# Changing a minibinder against an archaeal DUF35 protein

The target is a DUF35 domain-containing protein from Archaea.

Target sequence: MGEVSRFWRESVHRYRLMGNQCGNCKRIFFPPRDVCPICHRESIGKMKEFTLSGNGTIESFSVVHDVPPAFTRQRPYIIAIIRLDDGPSVTGQIVDSDPGEVEMGKRVTSVFRRVAQEGESGIIEYGYKFVLA

Starting minibinder: MRYYEVTLYFPSGKTSSALRLLLEIRRLFEDELGDDDDIPVYFRVVDEDGTSRRFILIFKPFLRIFFRDD

Computed backbone of the complex, before any changes:
């Protein structure tokens, strides 16, 4: 039963970019916060779930030209800081693009991609990555 | 000695973005090489006007980083 609990938690996080919104100031946060860092005690009990759209702009990025062996199929590996339109910034991998196509200020959108697999018969883990829009 | 090559692009004055990227790059290598391995990385940093600088970082256990200019 512990395997089911872990799988459930991982599946929920992997299915959506889930943050929350302060019911007082309406600011949106990712990852979700227990208390709004702006409103503090006035936000207690007022943080509402918010599914982020996944659309955003590249603020900064890196091109990892040589990767560890487990990531060879993902060469070159591009990691970016993305400012989501909803407000928060997130770290994510840019996929399906050559490094020359990636620039600061370009638009991206989230896509659902395979992240990890525990052996050939193991559980396949999925998560969000980003593509140029 | 083998160096891994990484190019960083970030806005001028956004050192927090550079640090976030460096931490994610370190994490990428730590999962593969274990805690005892030094991981030398050749960094090329390109600012907004295309000017670049180069340096070498050595990723070590417990987030120790050494700088070496060329």
């Amino acid at each position: 039963m512990g395997e089911v609990s872990r799988f459930w938690r991982e599946s929920v996080h992997r299915y959506r970019l889930m943050g929350n919104q302060c019911g007082n100031c309406k600011r949106i946060f990712f990852p979700p916060r227990d208390v709004c860092p702006i409103c503090h005690r006035e936000s207690i009990g007022k943080m509402k779930e918010f599914t982020l759209s996944g659309n955003g702009t590249i603020e900064s990025f890196s091109v990892v030209h040589d990767v560890p062996p487990a990531f060879t199929r993902q060469r070159p590996y591009i990691i970016a800081i993305i400012r989501l339109d909803d407000g928060p910034s997130v770290t994510g991998q840019i996929v399906d693009s050559d490094p020359g196509e990636v620039e600061m200020g370009k638009r991206v959108t989230s896509v659902f991609r395979r992240v990890a697999q525990e052996g050939e018969s193991g559980i396949i883990e999925y998560g969000y990555k980003f593509v140029l829009a | 000695m083998r160096y891994y090559e990484v190019t960083l692009y970030f806005p001028s004055g956004k050192t927090s973005s550079a640090l976030r990227l460096l931490l994610e790059i370190r994490r990428l290598f730590e999962d593969e090489l274990g805690d005892d391995d030094d991981i030398p990385v050749y960094f090329r940093v390109v600012d907004e006007d295309g000017t670049s600088r180069r340096f070498i970082l050595i990723f070590k256990p417990f987030l120790r980083i050494f700088f070496r200019d060329d």

Nothing here has been measured: the structures and all effects on binding are a model's predictions.

## 1. p.Tyr9Phe/p.Glu32Ala

The first mutant, p.Tyr9Phe/p.Glu32Ala, is predicted to be neutral, so the starting sequence remains the working design. On the binder's first strand, Phe9 keeps tyrosine's backbone hydrogen bond and packing with target Phe61, and also reaches target Met104. On the first helix, Ala32 loses target Ala70 but still meets target Pro68 and Phe71. Neither the hydroxyl nor the negative charge appears essential.

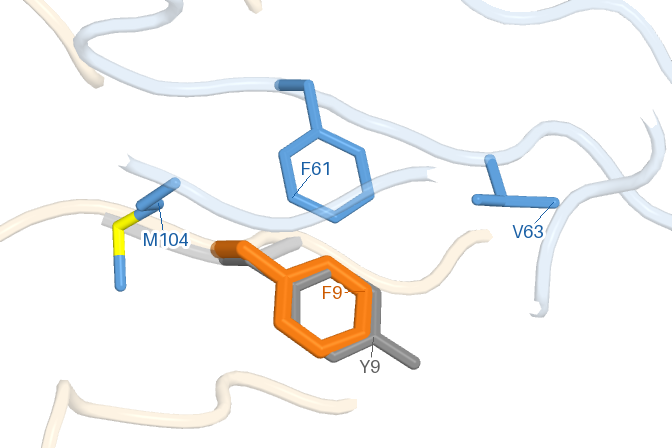
The p.Tyr9Phe change beside target Phe61, Val63 and Met104, with the old side chain gray, the new one orange and target residues blue. Dashes in these pictures mark polar contacts in a single prediction; the text follows the consensus of the predictions, so the two can differ.

## 2. p.Leu8Met/p.Glu32Asp

With p.Leu8Met/p.Glu32Asp, predicted binding hardly moves, and neither change is kept. Leu8, on the first strand, rests against target Ser62, whereas methionine only grazes target Phe61 and Ser62. The shorter Asp32 trades packing against the target's Pro68–Phe71 loop for a faint touch. The weakened contacts seem to matter little.

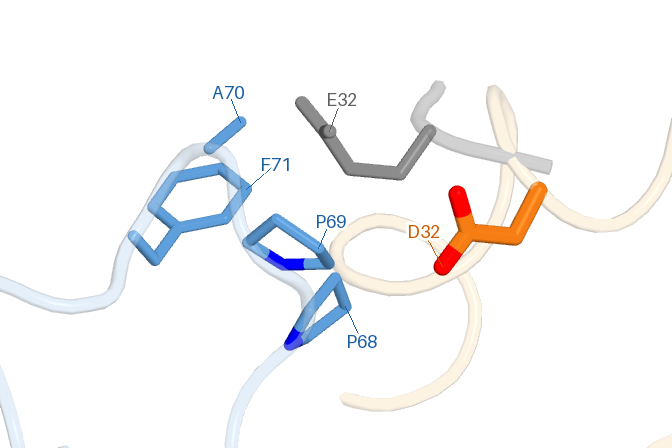
The p.Glu32Asp change near target Pro68, Pro69, Ala70 and Phe71.

## 3. p.Leu8Phe/p.Tyr9Gln

The mutant p.Leu8Phe/p.Tyr9Gln is expected to be a weaker binder and is dropped. The original pair lies along target Phe61 and Ser62, but the mutant cannot be placed reliably, so its contacts are unknown. A bulky ring at binder position 8 might disturb the strand pairing, although either change could be responsible.

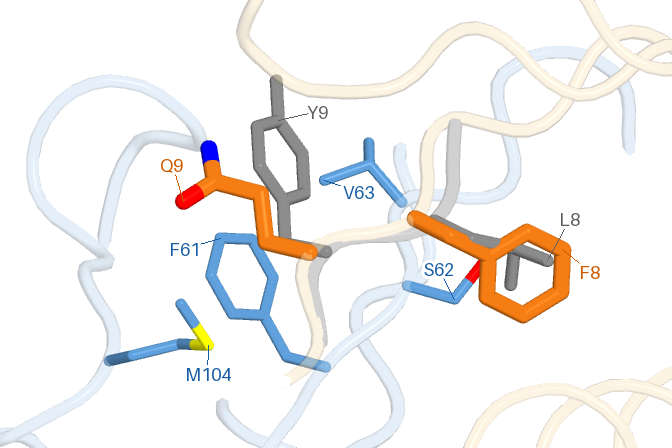
The p.Leu8Phe/p.Tyr9Gln changes with target Phe61, Ser62, Val63 and Met104.

## 4. p.Pro11Arg/p.Arg20Lys

The calculation is indifferent to p.Pro11Arg/p.Arg20Lys, and the working design stands. In a binder loop, Arg11 touches target Met104 as proline does. On the first helix, Lys20 stays against target Ile81 but lacks arginine's hydrogen bond to target Ser89, which suggests that this bond is dispensable.

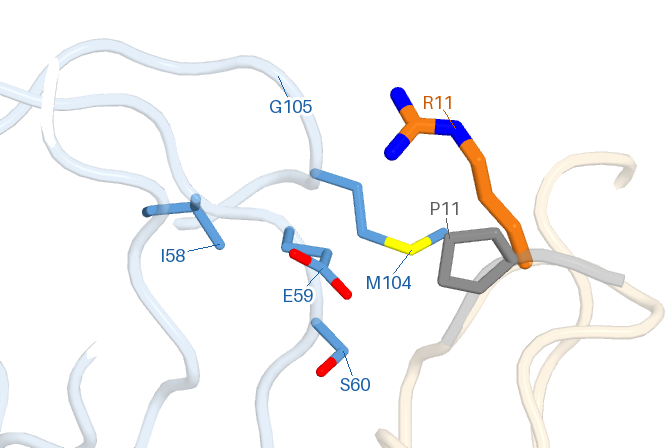
The p.Pro11Arg change near target Glu59, Ser60 and Met104.

## 5. p.Phe29Arg

On its own, p.Phe29Arg is predicted to be neutral and is not retained. Phe29, on the binder's first helix, makes nonpolar contact with target Val64 and Pro68. Arginine instead forms a salt bridge with target Asp66 and lies against target Tyr77, hydrogen bonding to it. Meanwhile binder Thr7 loses its hydrogen bond to target His65, and binder Leu28 leaves target Phe71. The gains and losses may simply cancel.

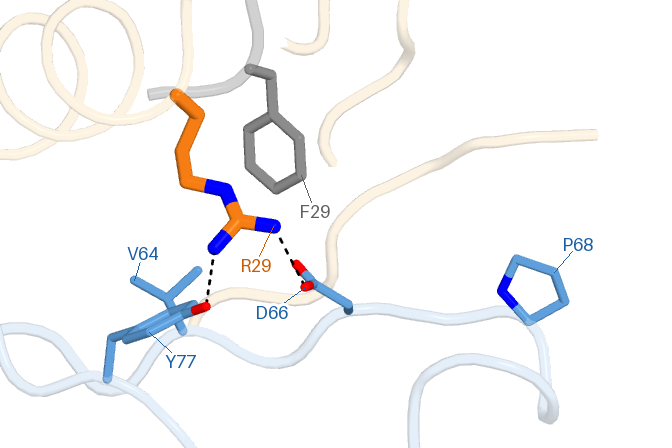
The p.Phe29Arg change among target Val64, Asp66, Pro68 and Tyr77.

## 6. p.Leu8Thr/p.Ser17Leu

The pair p.Leu8Thr/p.Ser17Leu brings a predicted gain and becomes the working design. Thr8 replaces simple packing against target Ser62 with a hydrogen bond, and its beta-branched shape suits a strand. On the first helix, position 17 gives up serine's hydrogen bond to target Glu59, and leucine settles against target Ser60 and Ile81. Binder Glu48 also comes to touch target Met104. Pairing hydroxyls and covering an isoleucine are both plausible benefits, but this mutant cannot separate them.

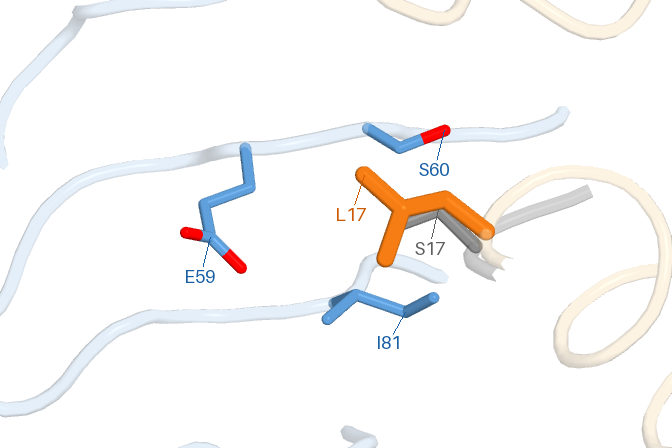
The p.Ser17Leu change beside target Glu59, Ser60 and Ile81.

## 7. p.Ile25Leu/p.Glu32Thr

No real difference is predicted for p.Ile25Leu/p.Glu32Thr, which is set aside. On the first helix, Leu25 keeps isoleucine's contact with target Val64 and adds target Ile79. Thr32 meets target Pro68 and Phe71, where glutamate in the working design meets Pro68 and Pro69. Extra nonpolar contact does not automatically improve a prediction.

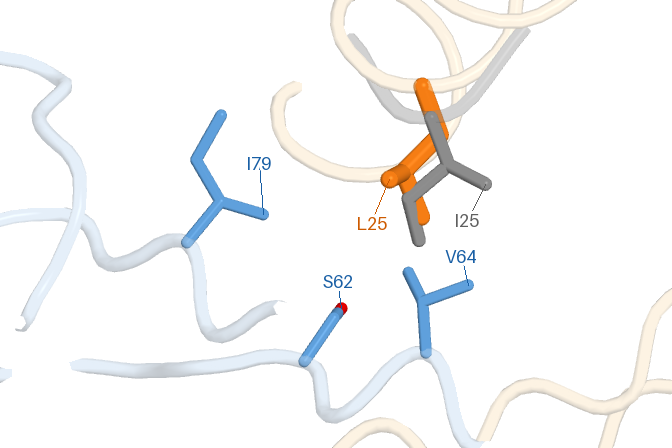
The p.Ile25Leu change with target Ser62, Val64 and Ile79.

## 8. p.Arg20Glu

Reversing a charge with p.Arg20Glu is predicted to be neutral, so arginine stays. Glutamate still leans on target Ile81, without the hydrogen bond to target Ser89. Arginine, lysine and glutamate all offer a nonpolar stem, so the charged tip probably counts for little here.

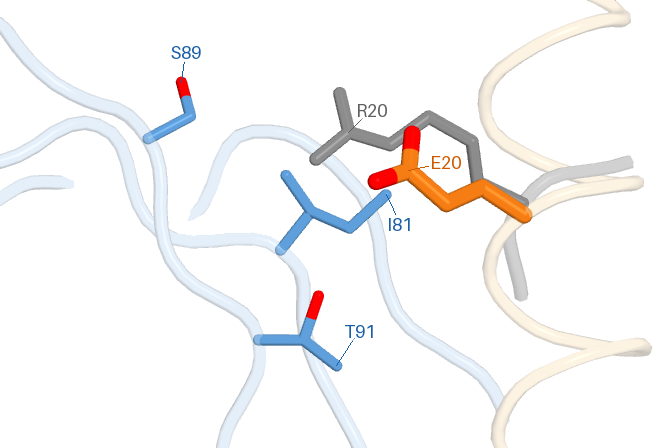
The p.Arg20Glu change near target Ile81, Ser89 and Thr91.

## 9. p.Leu17Glu/p.Glu32Gln

The mutant p.Leu17Glu/p.Glu32Gln is expected to bind about as well as the working design and does not replace it. Glu17 preserves the contact with target Ile81 and hydrogen bonds to target Ser60, perhaps offsetting its closeness to the like charge of target Glu59. Gln32 keeps target Pro68 but loses Pro69. Reaching the isoleucine may matter more at binder position 17 than being wholly nonpolar.

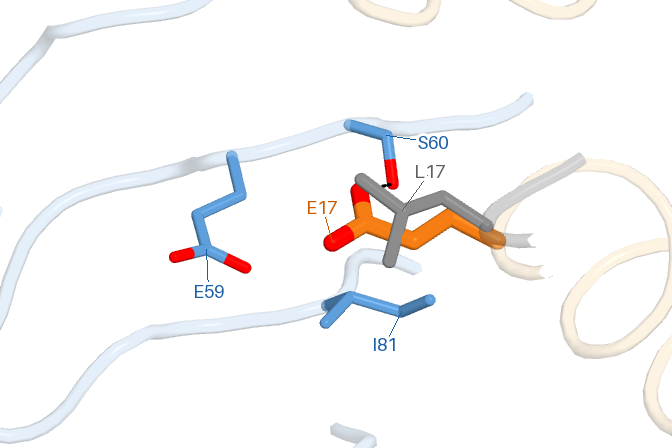
The p.Leu17Glu change beside target Glu59, Ser60 and Ile81.

## 10. p.Leu21Ser

The single change p.Leu21Ser gives a large predicted loss and is discarded. From the first helix, Leu21 nestles among target Ser60, Phe61, Ile79, Ala80 and Ile81, bridging neighboring strands. With serine, the model finds no trustworthy arrangement of the complex. The likely reason is that a small polar side chain cannot fill this largely hydrophobic patch, leaving the helix without its anchor.

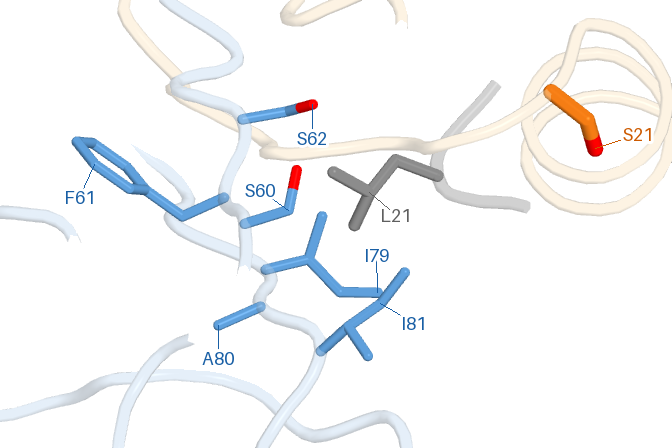
The p.Leu21Ser change, overlaid on the working design's pose, among target Ser60, Phe61, Ser62, Ile79, Ala80 and Ile81.

## 11. p.Tyr9Leu/p.Phe29Met

Together, p.Tyr9Leu/p.Phe29Met are predicted to impair binding, and neither is kept. Leu9 holds on to target Phe61 but loses the backbone hydrogen bond to target Ser60 and the contact with target Met104. Met29 leaves target Pro68 and merely brushes target Val64. Both strand and helix lose contacts, so either could explain the result.

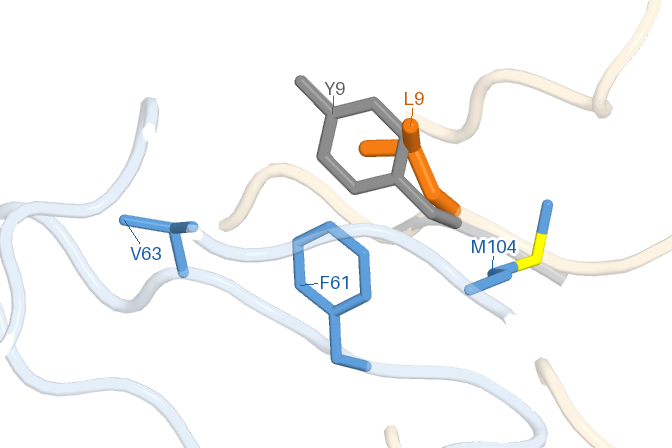
The p.Tyr9Leu change with target Phe61, Val63 and Met104.

## 12. p.Val6Met/p.Thr8Asn

The calculation disfavors p.Val6Met/p.Thr8Asn, leaving the working design unchanged. Position 6 still touches target Val64 and position 8 still hydrogen bonds to target Ser62, so the contacts do not explain the loss. Both changes remove a beta-branched residue from the first strand, which may make its extended shape less favorable.

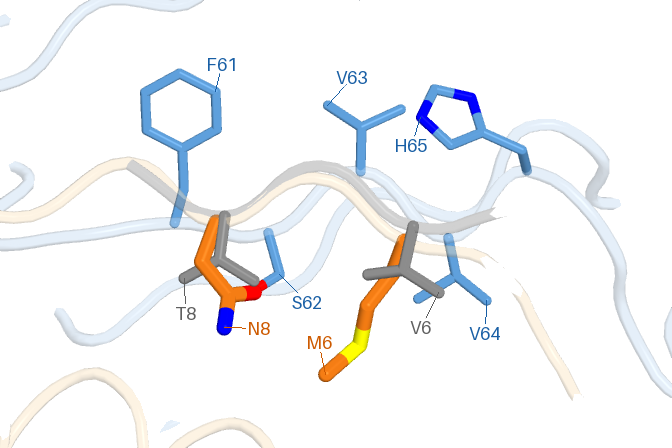
The p.Val6Met/p.Thr8Asn changes along target Phe61 to His65.

## 13. p.Val6Tyr/p.Leu28Lys

The mutant p.Val6Tyr/p.Leu28Lys is predicted to be deleterious and goes no further. Tyr6 remains against target Val64, and Lys28, on the first helix, remains against target Phe71 and Tyr77. Elsewhere, binder Arg20 loses its seemingly dispensable bond to target Ser89. The contacts reveal little; the cost could come from losing valine's shape or from putting a charge where leucine covers aromatic rings.

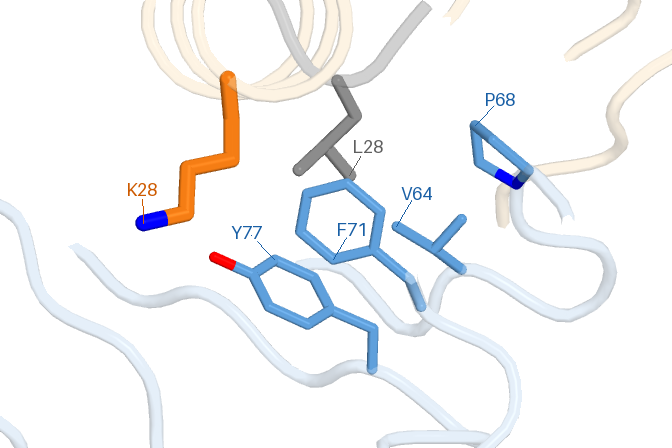
The p.Leu28Lys change among target Val64, Pro68, Phe71 and Tyr77.

## 14. p.Phe29Tyr

Adding a hydroxyl through p.Phe29Tyr leaves predicted binding about the same, and phenylalanine stays. Tyr29 keeps target Pro68 and hydrogen bonds to the backbone of target Asp66, while binder Tyr4 loses target Val67. A new hydrogen bond may do little more than replace one made with water.

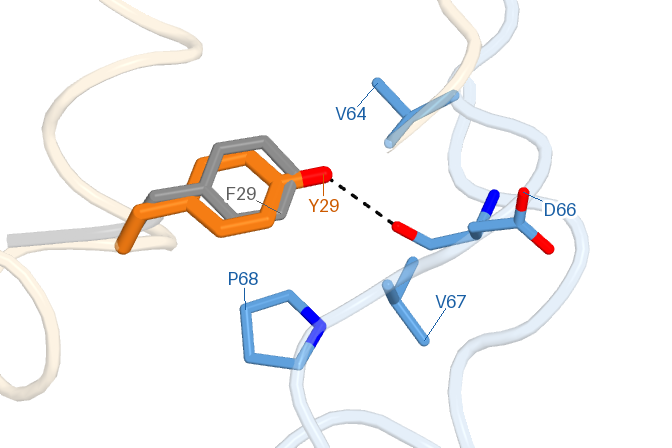
The p.Phe29Tyr change near target Val64, Asp66, Val67 and Pro68.

## 15. p.Val45Leu

The change p.Val45Leu is predicted to improve binding and joins the working design. Position 45 lies on the binder's second strand, where neither valine nor leucine makes lasting contact with the target. Interface contacts therefore offer no explanation. The larger side chain might improve packing within the binder itself.

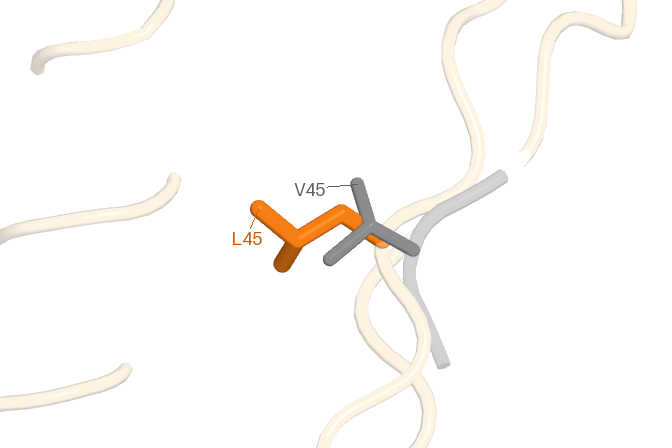
The p.Val45Leu change, with no target residue near enough to draw.

## 16. p.Glu48Ser/p.Ile58Arg

The mutant p.Glu48Ser/p.Ile58Arg is favored by the calculation, and both changes are carried forward. In a binder loop, Glu48 rests on target Met104, which serine only skims. Binder position 58, on the third strand, has no consistent target contact before or after. Binder Glu32 regains target Ala70, but that hardly accounts for the gain. An effect on the binder's fold or its more positive net charge is possible.

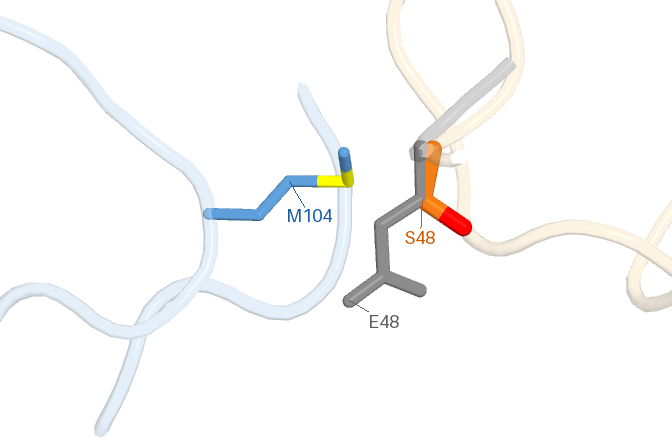
The p.Glu48Ser change beside target Met104.

## 17. p.Tyr3Leu/p.Val6Thr

Neither gain nor loss is predicted for p.Tyr3Leu/p.Val6Thr, so it is not adopted. Position 3, in the binder's opening loop, has only a glancing contact with target Asp66 either way. Thr6 sits against target Val64 as valine does. Threonine shares valine's branching, unlike methionine and tyrosine, which supports the idea that shape matters here.

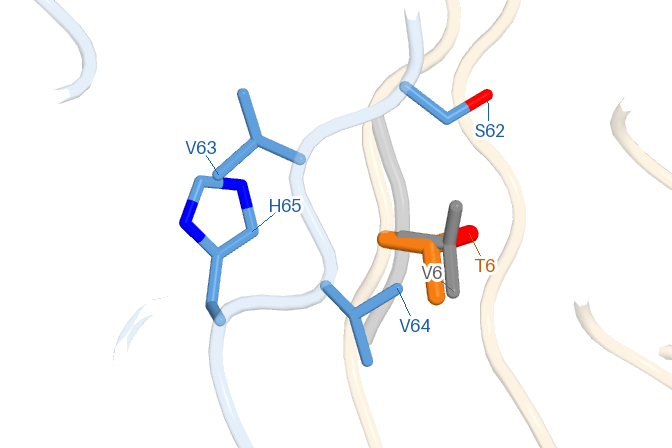
The p.Val6Thr change along target Ser62, Val63, Val64 and His65.

## 18. p.Glu24Gln/p.Phe29Tyr

Combining p.Glu24Gln/p.Phe29Tyr produces a predicted loss, and the mutant is rejected. On the first helix, Glu24 lies across target Ile79 and Thr91, while glutamine retains only Thr91. Tyr29 keeps target Val64 and Pro68, adds Val67 and again bonds to the Asp66 backbone. Because tyrosine alone is neutral in mutant 14, suspicion falls on Gln24, although the working design has since changed.

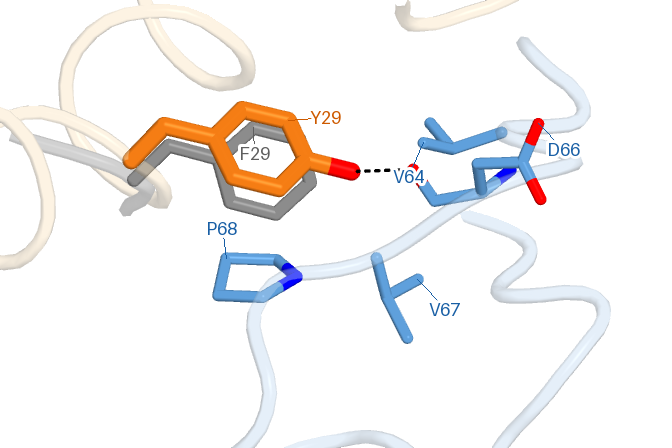
The p.Phe29Tyr change with target Val64, Asp66, Val67 and Pro68.

## 19. p.Tyr9Asn/p.Glu32Ala

The mutant p.Tyr9Asn/p.Glu32Ala is predicted to be beneficial and becomes the working design. Asn9 preserves the backbone hydrogen bonds to target Ser60 and Phe61 and the packing with target Phe61 and Met104. Ala32 keeps target Pro68 and Phe71 but releases Ala70. Binder Thr7 and Pro11 gain packing against target His65 and Glu59, respectively, so the strand may sit more snugly. Ala32 also appears in the neutral first mutant, which hints at a role for Asn9 without isolating it.

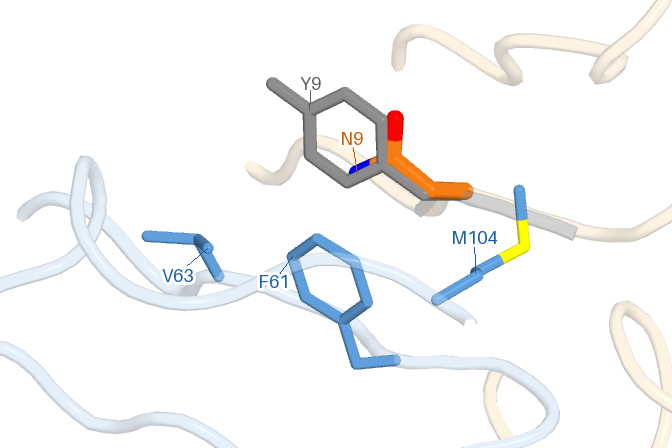
The p.Tyr9Asn change beside target Phe61, Val63 and Met104.

## The final design

Mutant 19 is the best design overall and is expected to be a far stronger binder than the start. It carries p.Leu8Thr/p.Tyr9Asn/p.Ser17Leu/p.Glu32Ala/p.Val45Leu/p.Glu48Ser/p.Ile58Arg, and its interface is predicted with confidence.

Final sequence: MRYYEVTTNFPSGKTSLALRLLLEIRRLFEDALGDDDDIPVYFRLVDSDGTSRRFILRFKPFLRIFFRDD

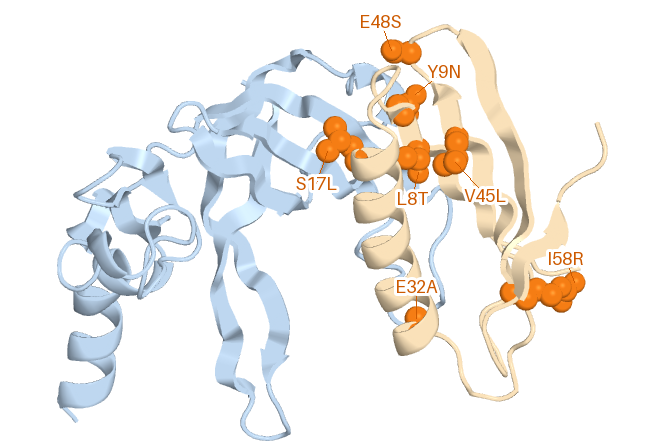
The whole final complex, with the target pale blue, the binder pale orange and side chains that differ from the start as orange spheres.

## What this target wants from a binder

The predictions favor a binder that pairs a strand with the target and lays a helix across the adjoining hydrophobic surface. Binder positions 5, 7 and 9 make backbone hydrogen bonds with target His65, Val63 and Phe61. Between them, compact beta-branched residues appear to suit best: valine or threonine at 6, and threonine at 8 to bond with target Ser62. Position 9 needs no aromatic ring, since asparagine keeps the same contacts.

On the helix, the clearest predicted requirement is a hydrophobic anchor like Leu21, over target Ile79 to Ile81. The favored design surrounds it with a residue at 17 long enough to reach target Ile81, glutamate at 24 against target Ile79 and Thr91, and leucine at 28 against target Phe71 and Tyr77. Binder positions 20, 29 and 32 are more tolerant, and alanine suffices at 32. Positions away from the interface also deserve attention, as the predicted gain from binder Leu45 shows.

Above all, the calculations argue against a small polar residue at binder position 21. With less certainty, because these changes come in pairs, they disfavor methionine or tyrosine at 6, phenylalanine or asparagine at 8, glutamine or leucine at 9, glutamine at 24, lysine at 28 and methionine at 29.